# Side-chain replacements in a nanobody against a bacterial ABC-type lipoprotein export ATPase subunit

Target sequence: MIFQQFNLIPSLDVGSNISFHARLAGRFDPVWEKSLVEALGIGELLARYPEQLSGGQQQRVAIGRTLAARPPLILADEPTGNLDEATADIVIDIMLRLTKSAQITLLLVTHSSRLAVKLDRRIALSGGKVSQ

Starting nanobody (VHH): QVQLQESGGGLVQPGGSLRLSCAASGFTISTRFLRWYRQAPGEEREFVAFILGDGSLTNYADSVKGRFTISRDNGKNTLYLQMNSLKPEDTAVYFCVASSPRRPGSWGQGTQVTVSS

The site on the ATPase subunit comprised a helical stretch from V31 to A39, another from R97 to A102, and nearby residues including D29, R70, Q103 and I104. Numbering is sequential along each chain, with no antibody scheme applied.

All structures were predicted, and every verdict on binding came from computed assessment of those interfaces, not from measurement. Each variant was built on the best design so far, called the template.

## The CDR2 and CDR3 contacts

The first replacement was L57E, at a CDR2 leucine that rested against target A39. Applied to the starting nanobody, it was predicted to be detrimental to binding. No reliable pose emerged, but a carboxylate was probably a poor partner for alanine's methyl group.

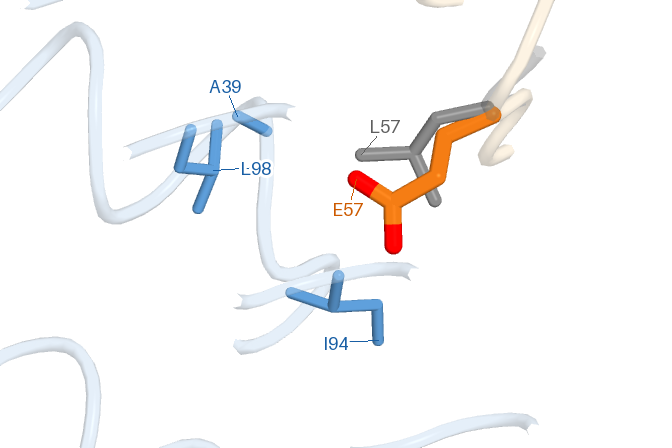
L57E near target A39, I94 and L98, with the variant laid onto the earlier pose (old side chain gray, new one orange, target residues blue). The close-ups each come from a single predicted structure, whose polar contacts are dashed; the text follows the consensus of the predictions, so the two can differ.

P101L replaced a CDR3 proline that lay against target W32. Compared with the template, it was predicted to leave the nanobody a poorer binder. Its placement was uncertain too. Leucine is also nonpolar, so the loss may have been proline's compact shape or its restraint on the backbone.

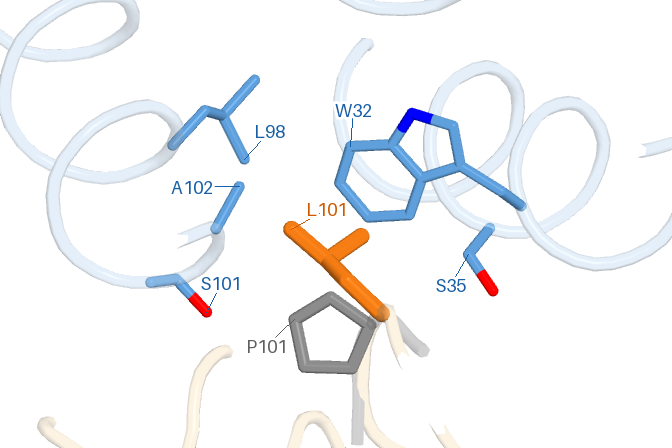
P101L near target W32, S35 and A102, with the variant laid onto the earlier pose.

R32Y and S99A came together. Binder R32 in CDR1 had no consistent partner, while S99 in CDR3 only grazed target S35. With both replacements, the modelled complex seemed more tightly bound, and this became the template.

A99 nestled against target V31 and W32, nonpolar surfaces that plausibly suited a methyl better than a hydroxyl, while Y32 just brushed S101. Binder F33 also gained target L36 and S101, and binder R35 lost its salt bridge to E38. Neither replacement could be credited alone.

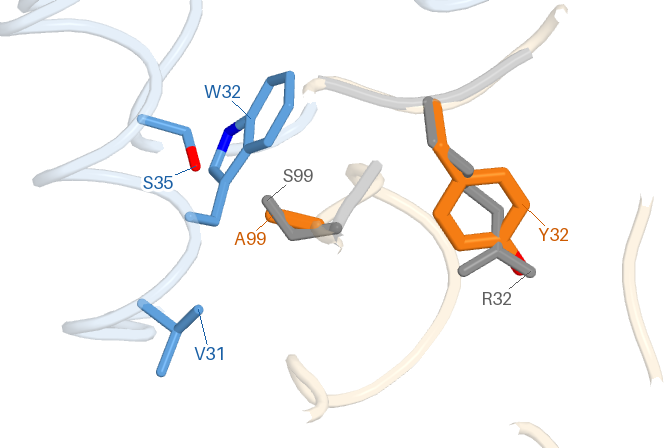
S99A and R32Y, with target V31, W32 and S35 drawn and the old binder laid onto the new pose.

A99T and R102Y altered that alanine and a CDR3 arginine that hydrogen-bonded to target Q103 and the backbone of A102. Benchmarked against the template, the variant ranked far lower for predicted binding, and it had no dependable pose. Branched threonine may have crowded V31, or tyrosine may have failed to reproduce arginine's hydrogen bonds.

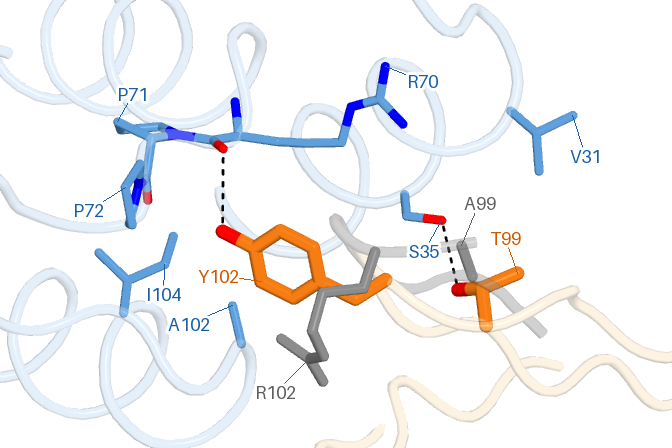
R102Y and A99T, with target V31, S35, R70 and A102 among the residues drawn.

## Around target S35 and E38

R35L changed a CDR1 arginine that lay along target K34, S35 and E38 and hydrogen-bonded to S35. Applied to this binder, it was predicted to be highly beneficial, and it was carried forward.

Leucine kept contact with S35 and E38. With its salt bridge already gone, the arginine had probably been holding a poorly compensated charge near K34. Leucine could cover the carbon portions of those side chains without that cost.

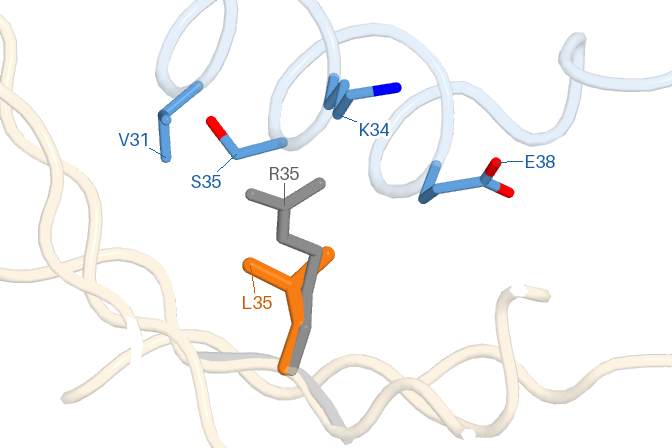
R35L beside target V31, K34, S35 and E38.

S100A removed the hydroxyl from a CDR3 serine at the fringe of target W32. Against the template, it was predicted to give a poorer binder. Alanine touched W32 just as lightly, and binder R102 shifted its hydrogen bond with Q103 to that residue's backbone. These small differences did not clearly explain the result.

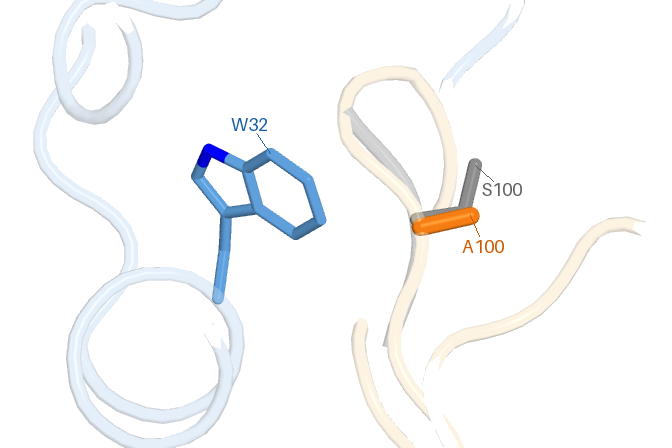
S100A next to target W32.

S30Y and F50V paired a CDR1 serine that had no stable contact with a CDR2 phenylalanine that covered target E38 and A39. With these two, the predicted complex seemed more tightly bound, and both entered the template.

Y30 skimmed target S101, and V50 kept only E38. Binder S56 and L57 gained contact with R97 and A39, respectively, although the F33–L36 contact and the R102–Q103 hydrogen bond disappeared. The smaller valine may have let CDR2 settle closer, but its effect was not separated from the tyrosine's.

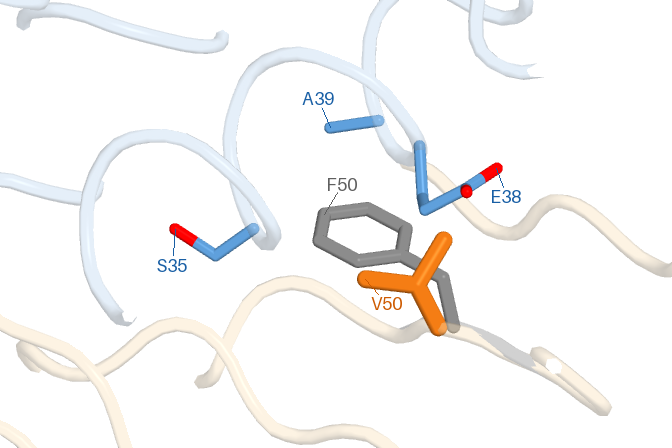
F50V beside target S35, E38 and A39.

L35E put an acid in place of the leucine touching target S35 and E38. Measured against the template's predicted binding, this variant ranked far lower. Glutamate hydrogen-bonded to S35 but no longer contacted E38, probably because the two negative charges repelled. Since leucine had also outdone arginine, the position appeared to prefer an uncharged side chain.

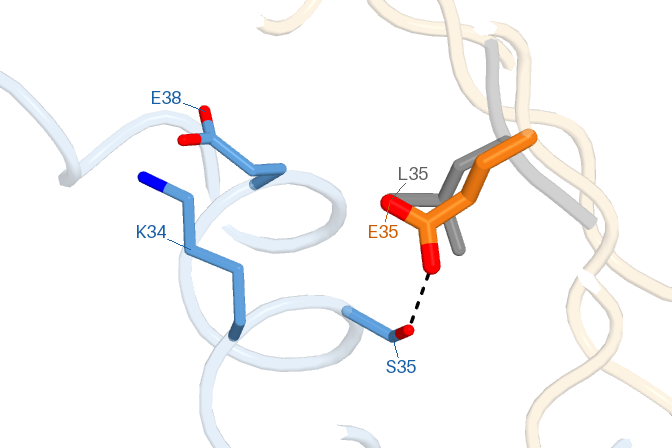
L35E beside target K34, S35 and E38.

## CDR3 along target D29, V31 and W32

G105D added a side chain to a CDR3 glycine that lightly touched target D29 and V31. It was predicted to be severely detrimental to binding. The aspartate reached V31 but brought its negative charge close to D29, and the L35–E38 and A99–V31 contacts were lost. Both repulsion and added bulk could have displaced the nanobody.

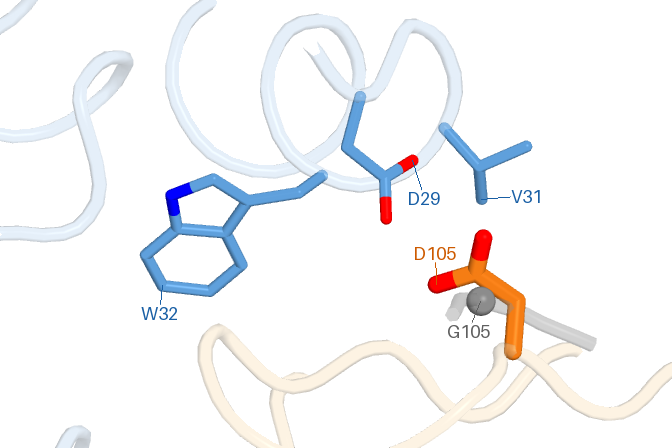
G105D near target D29, V31 and W32.

A99F put an aromatic ring where alanine met target V31 and W32. Relative to the template, it was predicted to make a much poorer binder, and the complex could not be modelled with confidence. Although the neighbors were nonpolar, a space that suited a methyl was probably too small for a ring, in keeping with the earlier variant containing threonine here.

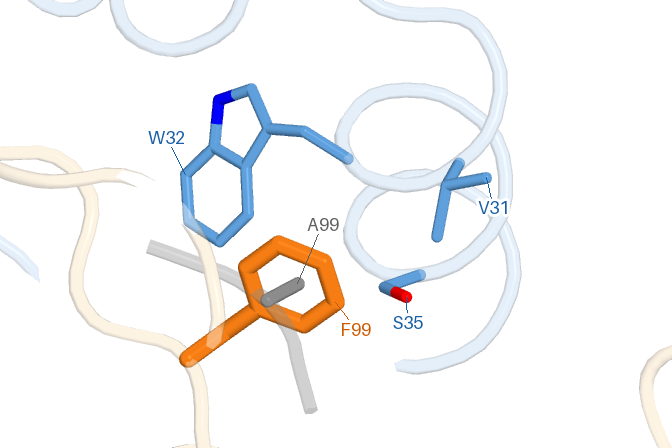
A99F against target V31, W32 and S35.

## CDR2 and the helix carrying target R97

L52R and S100D introduced charges at two positions. CDR2 L52 sat against target R97, L98 and S101, while CDR3 S100 made glancing contact with D29 and W32. With both, the complex seemed far more loosely bound in the prediction. No trustworthy pose was found. Each new charge may have faced a like one, R52 near R97 and D100 near D29, and either could have been responsible.

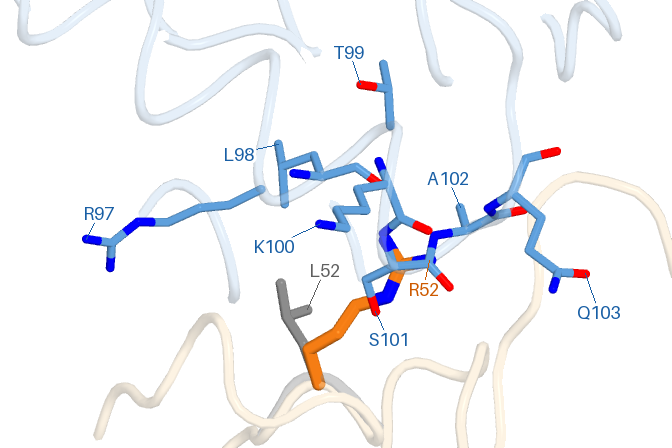
L52R near target R97, L98 and S101, with the variant laid onto the earlier pose.

D54S shortened a CDR2 aspartate that leaned on target S101. Benchmarked against the template, it ranked far lower for computed binding and left the pose unresolved. That modest contact hardly explained so large a drop. The aspartate may have stabilized the CDR2 turn or offered a favorable charge near target R97 and K100.

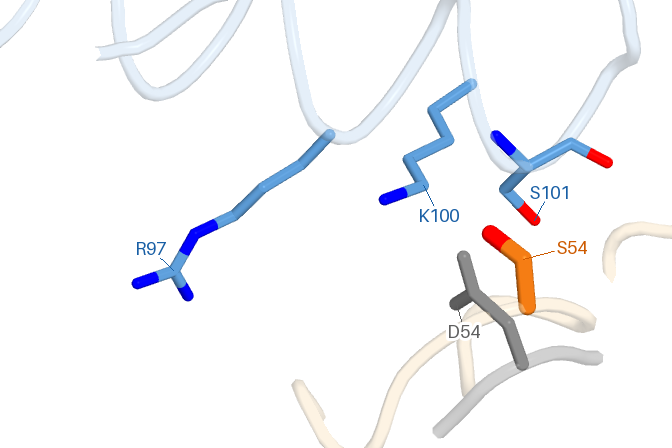
D54S near target R97, K100 and S101, with the variant laid onto the earlier pose.

## The ends and middle of CDR3

V97H and G105T enlarged two CDR3 residues on the margin of the site. Binder V97 grazed target V31, and G105 grazed D29 and V31. Applied together, they were predicted to be detrimental to binding.

H97 only brushed V31 and S35, and T105 found no lasting partner. Meanwhile, binder L35 and V50 lost E38, and F33 lost S35. New contacts appeared with K34, L36 and A39, suggesting that the bulk had shifted the nanobody without improving its fit.

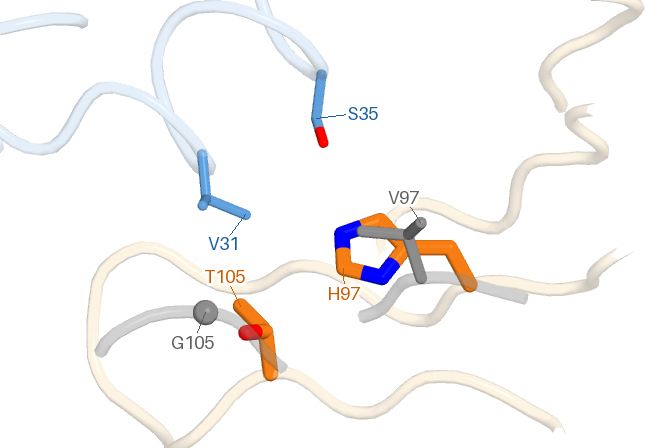
V97H and G105T near target V31 and S35.

G105T was then combined with P101Y. In the template, the proline touched target W32, R70, A102 and I104, and its backbone hydrogen-bonded to R70. Against that design, the pair was predicted to leave a much poorer binder.

Y101 kept those four neighbors and added P71, hydrogen-bonding to its backbone, while T105 hydrogen-bonded to D29. However, the backbone bond to R70 vanished, along with the F33–A102, L35–E38 and A99–V31 contacts. New polar contacts apparently did not make up for the disturbed fit, though the blame could not be divided between the replacements.

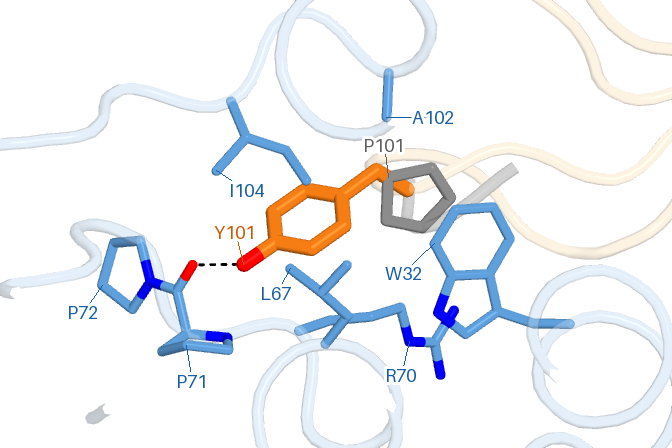
P101Y among target W32, R70, P71, A102 and I104.

## CDR1 and CDR2 across the two helices

L35A and L52S trimmed two leucines, the first touching target S35 and E38 and the second R97, L98 and S101. With both shortened, the modelled complex seemed far more loosely bound. A35 had no persistent contact, and S52 retained only a light touch on S101. Lost nonpolar coverage of both helices was the likely cause, although neither replacement was tested alone.

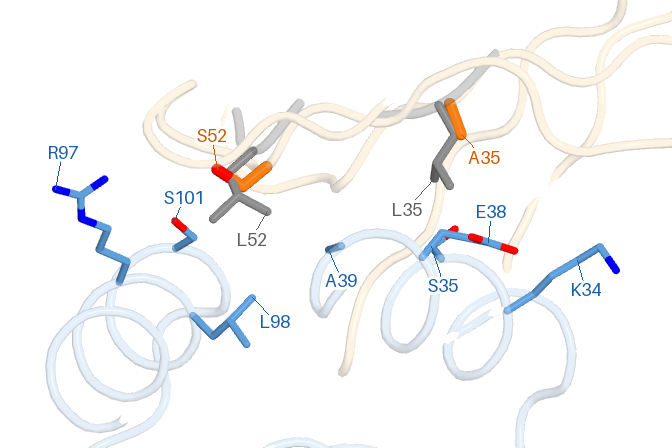
L52S and L35A, with target S35, E38, R97, L98 and S101 among the residues drawn.

F33M replaced the CDR1 ring that spanned target W32, S35 and A39 on one helix and L98, S101 and A102 on the other. Compared with the template, the variant ranked lower for predicted binding. Methionine reached only W32, S35 and L36, giving up the second helix entirely. A flexible, narrow chain apparently could not bridge the site as the broad ring had.

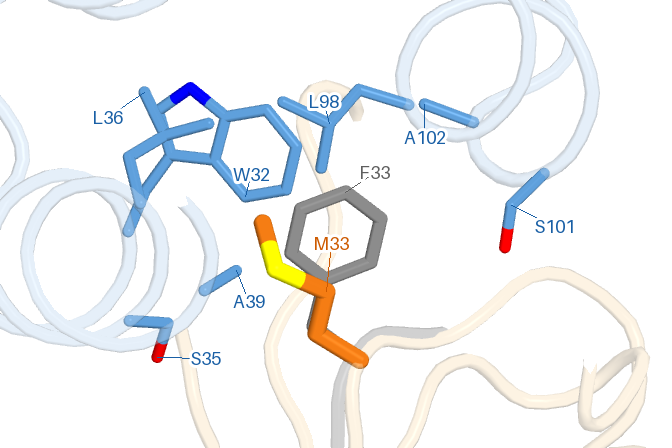
F33M among target W32, S35, L36, A39, L98, S101 and A102.

## What this target favored

The best design was the template carrying S30Y, R32Y, R35L, F50V and S99A. It had a confidently modelled interface and was predicted to bind far better than the starting nanobody.

Its sequence: QVQLQESGGGLVQPGGSLRLSCAASGFTIYTYFLLWYRQAPGEEREFVAVILGDGSLTNYADSVKGRFTISRDNGKNTLYLQMNSLKPEDTAVYFCVAASPRRPGSWGQGTQVTVSS

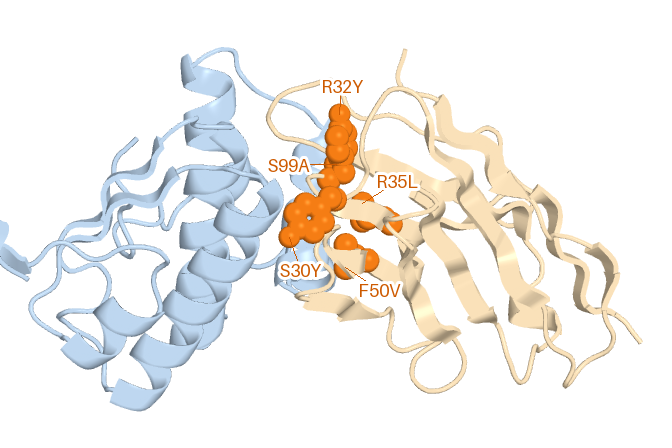
The whole final complex, with the target pale blue, the binder pale orange and side chains that differ from the start as orange spheres.

The predictions favored a closely fitted, largely nonpolar binder surface spanning both helices. F33 supplied the bridging ring, and position 35 did best with a medium-sized hydrophobic side chain against target S35 and E38. Position 99 suited a small methyl against V31 and W32. In CDR2, the models supported keeping leucines at 52 and 57 and aspartate at 54, with valine accommodated at 50. In CDR3, they favored S100, P101 and G105, with R102 hydrogen-bonding to the backbone of target A102.

The predictions argued against acids beside target D29 or E38, charges in place of the contacting leucines, shrinking those leucines, and extra bulk in CDR3. An added hydrogen bond was not worth pursuing when it came at the expense of the existing fit.